# A nanobody against a bacterial Ada metal-binding domain-containing protein

Target sequence: MKAWTLLGADGQTYPSPVPGLLGGHRKSRIYGRLDCPVALRAIARGGYVKERVFFLDEATARAAGYRPCARCMEEAYREWKVDLPCGGEFIR

Starting nanobody sequence: QVQLQESGGGLVQAGGSLRLSCAVSGITSSTYYAYWYRQAPGKQRELVAIISSYGGTGYADSAKGRFTISRDNTKNTVYLQMDNLKPEDTAVYYCNAYYRSTYYWGQGTQVTVSS

Modelled complex:
Amino acid sequence: MKAWTLLGADGQTYPSPVPGLLGGHRKSRIYGRLDCPVALRAIARGGYVKERVFFLDEATARAAGYRPCARCMEEAYREWKVDLPCGGEFIR
Amino acid sequence: QVQLQESGGGLVQAGGSLRLSCAVSGITSSTYYAYWYRQAPGKQRELVAIISSYGGTGYADSAKGRFTISRDNTKNTVYLQMDNLKPEDTAVYYCNAYYRSTYYWGQGTQVTVSS
């Protein structure tokens, strides 16, 4: 039986029987698609790997305080922005 | 309002196949996550398969290699193709979606696999 190490809504890791569908960056608190070209290039250079985390789904990433990548998840990012409780915006 | 309606369940002999459908209404885009869960009598509900808004998929070990989740965005429908069915796959199967911070559930469809 395989178990995947994912990051939960509380920011703690847990073993999951299902692999995660999203990757995240622990320091920037941004999540995105596993095939994001920006993330893949950063991983190839070796500088991003230590901060990479994985989420089951968008609900978990959002509950953990991560926001969608404005580049690879543009539609999710626009919907996230509309749902903000105040007018602040930041983009990476 | 968002509604999910499952169909395609029924009785099938072991080794057979079924395709479950989940018709999604009230969402006009493909920006939701979709899930298939199942619950057998006396057991906890378990995640079987997940498909992201971007088409990525994940499967529980019990389903991998036999089940395929897919979506047809033109029909706004999510599918679970179940092949090589076993009696232990007998359960009520639930469609679930996550959209704009809210979960939505279907009412479930019964799948019964006879030996």

The site on this target combines helix residues (Glu58, Ala59, Arg62, Glu75, Ala76, Glu79, Val82, Asp83), strand residues (Leu21, Leu22) and loop residues (Val18, Arg33, Leu56, Asp57, Met73). Numbering is sequential along each chain, not by an antibody scheme.

Every structure and effect described here is computed, not measured. Each mutant is built on, and compared with, the best design so far, called the template.

## The edges of CDR3 and CDR2

Binder Tyr99 has no steady contact with the target. Could Tyr99Arg cost the binder some of its grip?

Result: No, the predicted grip stays about as before, and the template is unchanged. Arg99 forms a salt bridge with target Glu79, but water may compete for these charges and leave little net gain.

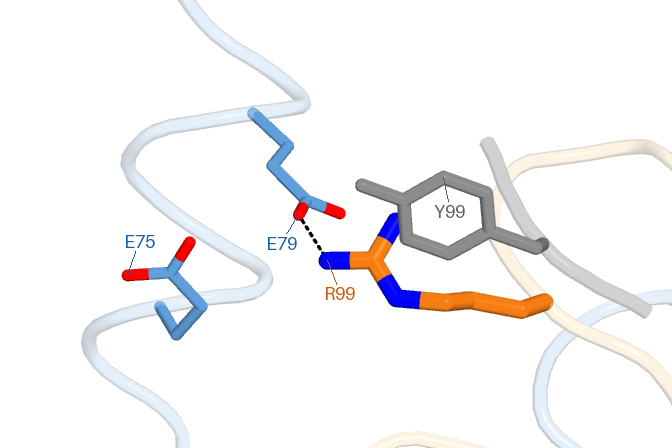
Tyr99Arg beside target Glu75 and Glu79, with the old side chain gray, the new one orange and target residues blue. Here and below, any dashes link polar atoms that lie close in one sampled model; only those that persist from model to model count as bonds in the text.

Binder Tyr59 only grazes target Pro17, Val18 and Pro19. Following Tyr59Ile, how does the mutant compare with the template?

Result: It is predicted to bind better and becomes the template. Ile59 grazes the same residues, while binder Asp61 gains packing on target Lys2 and a backbone hydrogen bond with Pro17. The benefit may therefore be indirect, from the neighboring stretch settling closer.

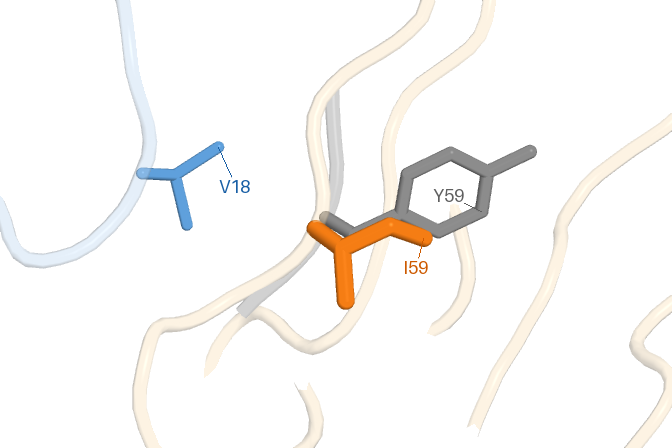
Tyr59Ile beside target Val18.

## CDR1 and CDR2 around the target's strands

Binder Tyr33 rests on target Asp57 and Glu58, and Tyr54 on Arg33 and Met73. Does the binder bind better with Tyr33Pro/Tyr54Trp?

Result: No, worse by prediction, so both swaps are dropped. Trp54 adds contacts with target Leu21 and Leu22, but Pro33 hardly reaches Glu58, and binder Asp61 comes off Lys2. Losing the ring at 33 may outweigh the new packing, though neither swap is tested alone.

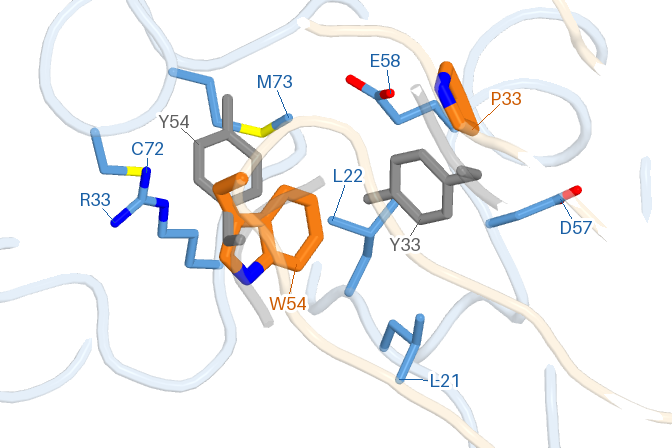
Tyr33Pro/Tyr54Trp among target Leu21, Leu22, Arg33, Asp57, Glu58 and Met73.

Could Tyr54Ser, which removes the ring lying on target Arg33 and Met73, weaken the grip?

Result: Yes, the predicted grip loosens greatly, and Tyr54 stays. The mutant finds no reliable placement on the target. Serine is probably too small to replace a flat ring against the long arginine and methionine side chains.

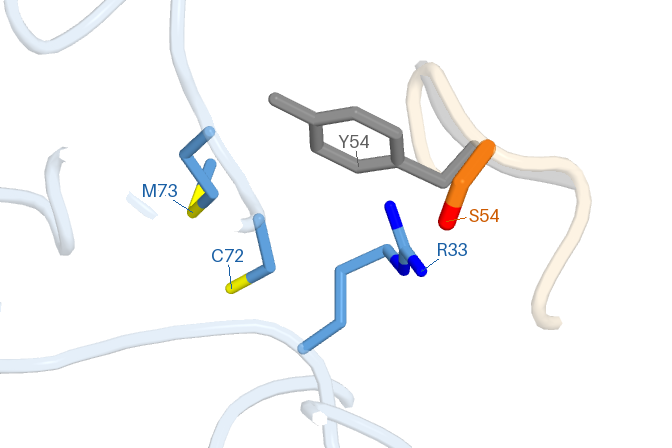
Tyr54Ser beside target Arg33, Cys72 and Met73.

Following Tyr33Lys, at the position that lies against target Asp57 and Glu58, how does binding compare?

Result: It is predicted to be far worse, and the swap is discarded. No convincing binding arrangement emerges. A positive charge might seem suited to two acids, but this spot apparently needs a broad, rigid surface more.

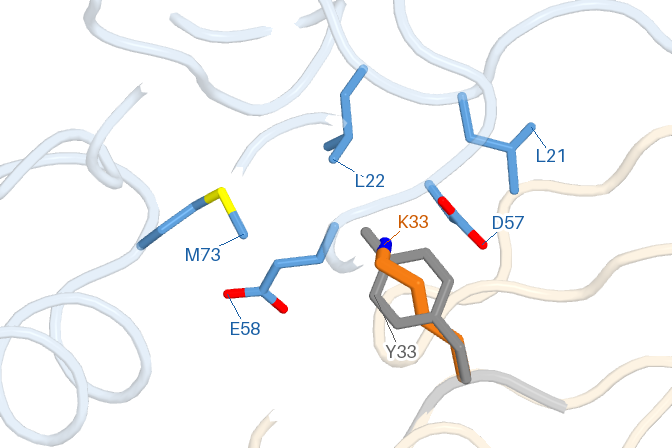
Tyr33Lys laid onto the template's pose, near target Leu21, Leu22, Asp57 and Glu58.

Binder Tyr33 still covers target Asp57 and Glu58, while Gly56 just brushes Leu21. Does Tyr33Trp/Gly56Ala improve binding?

Result: Yes, predicted binding is far better, and this mutant becomes the template. Trp33 keeps both acid contacts, extends to target Leu21 and Leu22, and hydrogen-bonds to Glu58. Ala56 also packs against Leu21. The larger ring and the added methyl plausibly bury more of the leucine patch, but their shares cannot be separated.

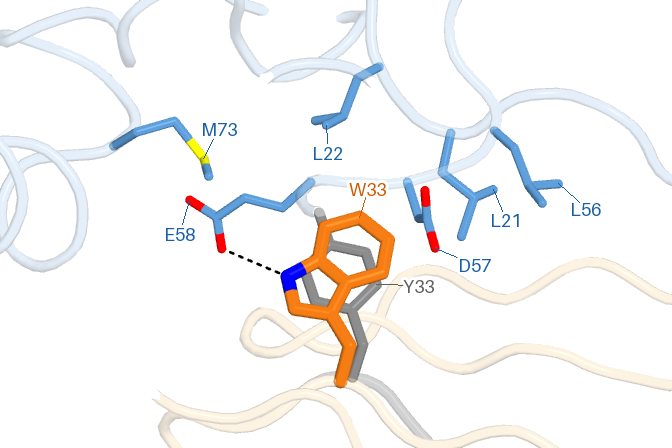
Tyr33Trp among target Leu21, Leu22, Leu56, Asp57, Glu58 and Met73.

Binder Ile50 sits against target Leu21 and Leu56, and Tyr103 against Ala59. Could Ile50Tyr/Tyr103Arg cost some grip?

Result: Yes, the modelled grip loosens sharply, and neither swap is kept. Tyr50 adds target Val18 and hydrogen bonds to the Pro19 and Leu56 backbone, while Arg103 trades Ala59 for a salt bridge with Asp57. Meanwhile binder Leu47 loses Val18, and Tyr54 loses Leu22. Crowding at 50 or the missing ring at 103 could outweigh the new polar bonds.

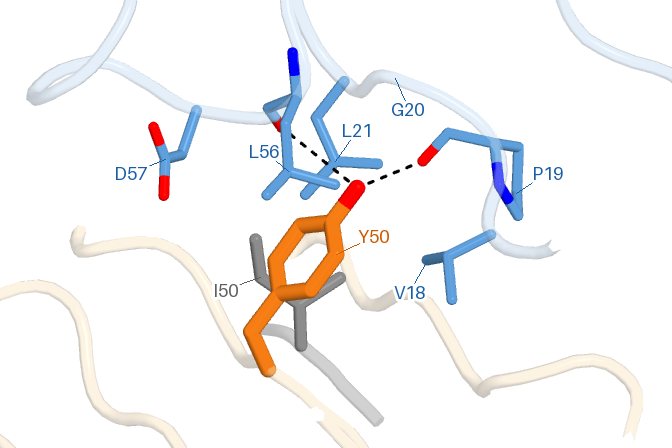
Ile50Tyr among target Val18, Pro19, Leu21, Leu56 and Asp57.

Binder Tyr54 now hydrogen-bonds to the backbone of target Leu21 and lies on Leu22, Arg33 and Met73. How does Tyr54Phe compare with the template?

Result: It is predicted to bind comparably, so Tyr54 remains. Phe54 gives up the hydrogen bond but keeps the packing, suggesting that the ring matters more than its hydroxyl.

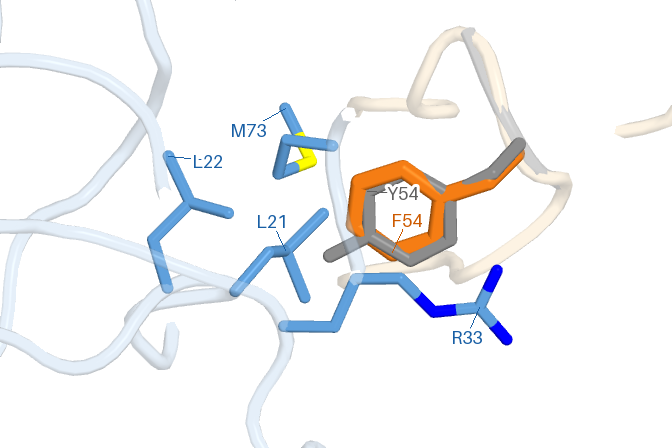
Tyr54Phe among target Leu21, Leu22, Arg33 and Met73.

## CDR3 and Tyr35 along the target's helices

Binder Tyr98 covers target Glu58 and Ala59, Arg100 skims Glu79, and Ser101 skims Arg62. Does the binder do better with Tyr98Arg/Arg100Gln/Ser101Ala?

Result: No, predicted binding is far worse, and all three swaps are dropped. The mutant cannot be placed with confidence. Tyr98 has the firmest contacts of the three, so its loss is the likeliest cause, though it is not isolated here.

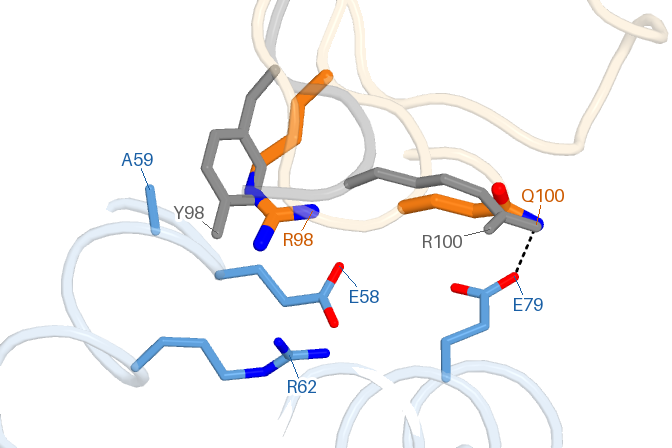
Tyr98Arg and Arg100Gln near target Glu58, Ala59, Arg62 and Glu79.

Binder Tyr35 both packs against and hydrogen-bonds to target Asp57, while Arg100 lightly meets Glu79. Could Tyr35Ser/Arg100Thr loosen the grip?

Result: Yes, the computed grip is much looser, and the template stands. Ser35 has no lasting target contact, and Thr100 still only skims Glu79. The lost hold on Asp57 may be responsible, although removing a positive charge near an acidic helix could contribute.

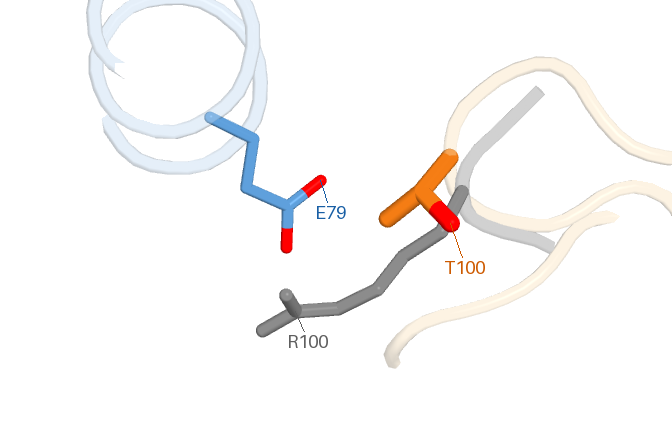
Arg100Thr beside target Glu79.

Binder Ser101 makes only glancing contact with target Arg62. Following Ser101Thr, how does binding compare?

Result: It is predicted to be about the same, and Ser101 stays. Thr101 brushes target Arg62 and Asp83, so its extra methyl seems to bury little.

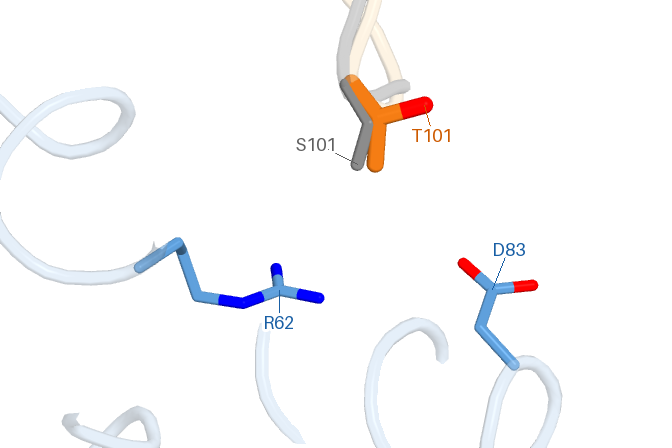
Ser101Thr beside target Arg62 and Asp83.

Does the binder bind better with Tyr35Asn, which replaces the side chain holding target Asp57?

Result: No, it is expected to bind worse, so Tyr35 is retained. Asn35 makes no steady contact, and binder Tyr54 slips off target Leu22. Asparagine can donate hydrogen bonds but, like serine, is probably too short to reach Asp57.

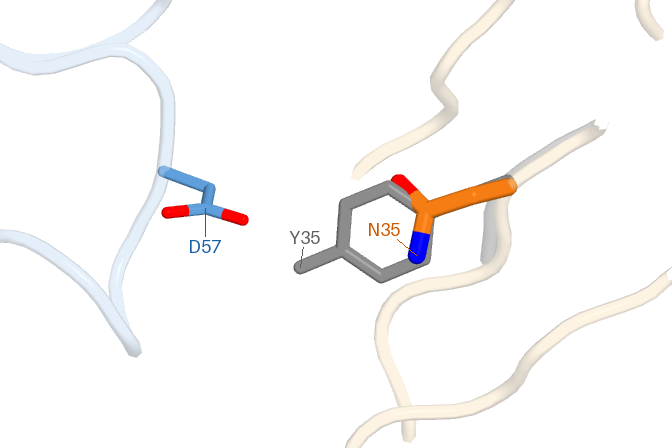
Tyr35Asn near target Asp57.

## Across the three binding loops

Binder Tyr54 touches target Leu21, Leu22, Arg33 and Met73, Gly58 grazes Val18, Pro19 and Leu21, and Tyr103 rests on Ala59. Could Tyr54Phe/Gly58Phe/Tyr103Phe cost some grip?

Result: No, the predicted grip tightens, and this mutant becomes the template. Phe58 packs on target Val18, while Phe54 and Phe103 keep their predecessors' packing. Binder Ser29 and Ser101 gain hydrogen bonds to target Glu79 and Arg62, respectively. Binder Leu47 leaves Val18 and Leu56, and Asp61 loses its bond to Pro17. Since Tyr54Phe alone changes little, the gain more likely involves the other two swaps.

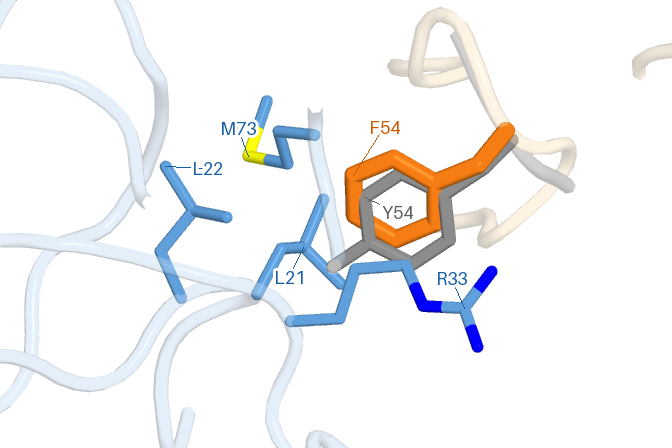
Tyr54Phe among target Leu21, Leu22, Arg33 and Met73.

Binder Tyr98 lies across target Glu58 and Ala59. How does Tyr98Thr compare with the template?

Result: It is predicted to bind far worse and is not kept. No dependable pose is found. Short, branched threonine probably cannot cover the helix as a ring does, which also fits the earlier mutant containing Arg98.

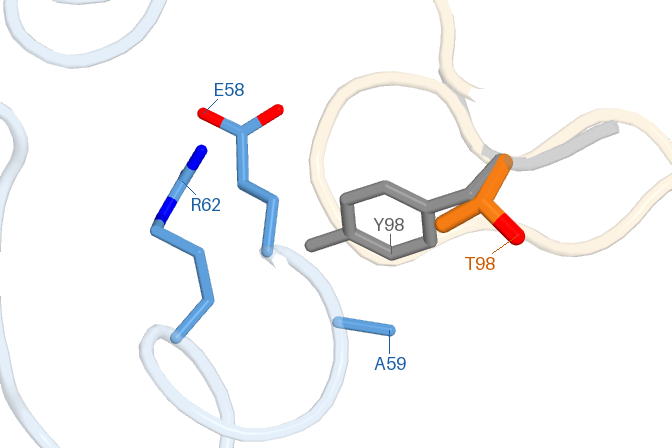
Tyr98Thr laid onto the template's pose, near target Glu58, Ala59 and Arg62.

Binder Phe58 leans on target Val18. Does returning to glycine with Phe58Gly improve binding?

Result: No, modelled binding is far worse, and Phe58 stays. The binder adopts a different pose, with Gly58 just brushing target Met1 and Pro17. Earlier templates manage with glycine, so the ring appears to anchor this particular combination of residues.

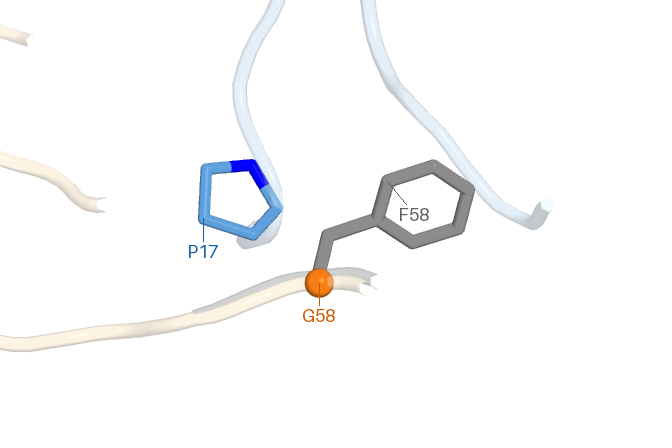
Phe58Gly near target Pro17, with the template laid onto the new pose.

Binder Ile59 now has no steady target contact, and Tyr99 only skims target Glu79. Could Ile59Ser/Tyr99Arg weaken the grip?

Result: Yes, the predicted grip loosens greatly, and both swaps are dropped. Ser59 also lacks steady contact. Arg99 forms a salt bridge with Glu79, but binder Ser29 and Thr31 lose their hydrogen bonds to that residue, and Ser101 loses its bond to target Arg62. Tyr99Arg is neutral in the starting design, so either it now displaces useful bonds or Ile59 gives indirect support.

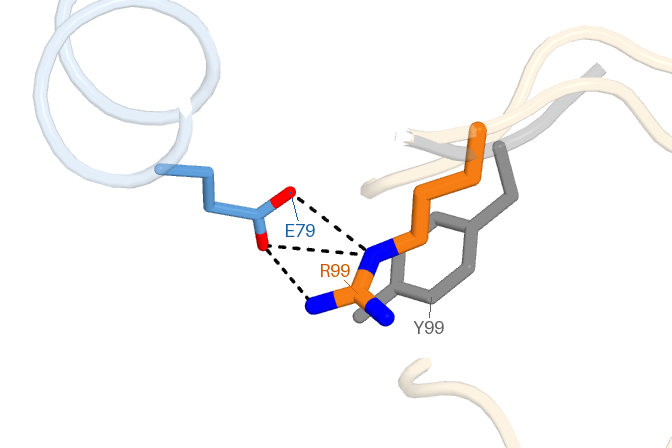
Tyr99Arg beside target Glu79.

Binder Thr31 packs on target Glu75 and Glu79 and hydrogen-bonds to the latter, while Phe54 lies on Leu22, Arg33 and Met73. Following Thr31Ser/Phe54Tyr, how does binding compare?

Result: It is predicted to be worse, leaving the template unchanged. Ser31 keeps the hydrogen bond but no longer packs on Glu79, and binder Ser29 switches its bond from Glu79 to Glu75. Tyr54 regains the target Leu21 backbone but loses Met73. The two rings perform alike earlier, which hints at the missing threonine methyl without proving its role.

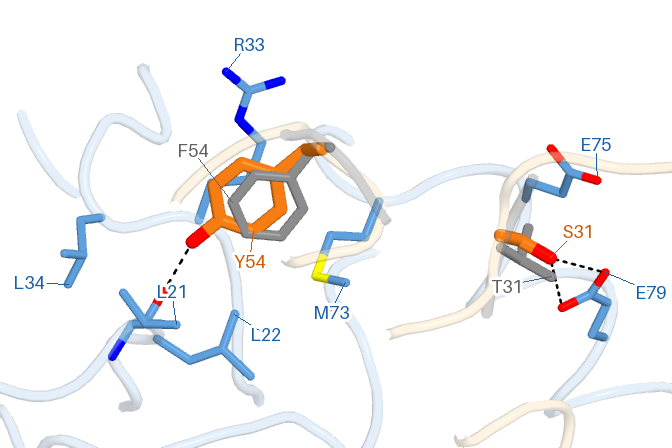
Thr31Ser/Phe54Tyr among target Leu21, Leu22, Arg33, Met73, Glu75 and Glu79.

## The whole interface

The best design carries Tyr33Trp/Tyr54Phe/Gly56Ala/Gly58Phe/Tyr59Ile/Tyr103Phe. It is predicted to bind far better than the starting nanobody, with a confidently modelled interface.

Final sequence: QVQLQESGGGLVQAGGSLRLSCAVSGITSSTYWAYWYRQAPGKQRELVAIISSFGATFIADSAKGRFTISRDNTKNTVYLQMDNLKPEDTAVYYCNAYYRSTFYWGQGTQVTVSS

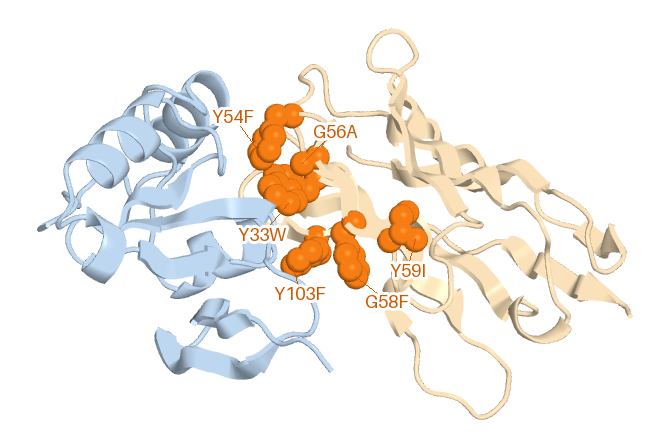
The final complex, with the target pale blue, the binder pale orange and side chains that differ from the start as orange spheres.

The predictions favor aromatic side chains across this site, even beside its acids. Binder Trp33 spans target Leu21, Leu22, Asp57 and Glu58, with Ile50 alongside on Leu21 and Leu56. Position 54 suits phenylalanine or tyrosine against Arg33 and Met73. Phe58 covers Val18, Tyr35 reaches Asp57, and Tyr98 and Phe103 lie on the helix at Ala59. Ala56 and Ile59 are also favored, though the first is never tested alone and the second seems to act indirectly.

At the rim, the modelled interface uses small hydroxyl side chains: binder Ser29 and Thr31 bond to target Glu79, and Ser101 to Arg62. Binder Arg100 adds a salt bridge with Asp83.

The predictions argue against shrinking the rings at binder positions 33, 35, 54, 58 and 98, and against trading packing for charge. No mutant that introduces lysine or arginine improves predicted binding, even when a new salt bridge forms.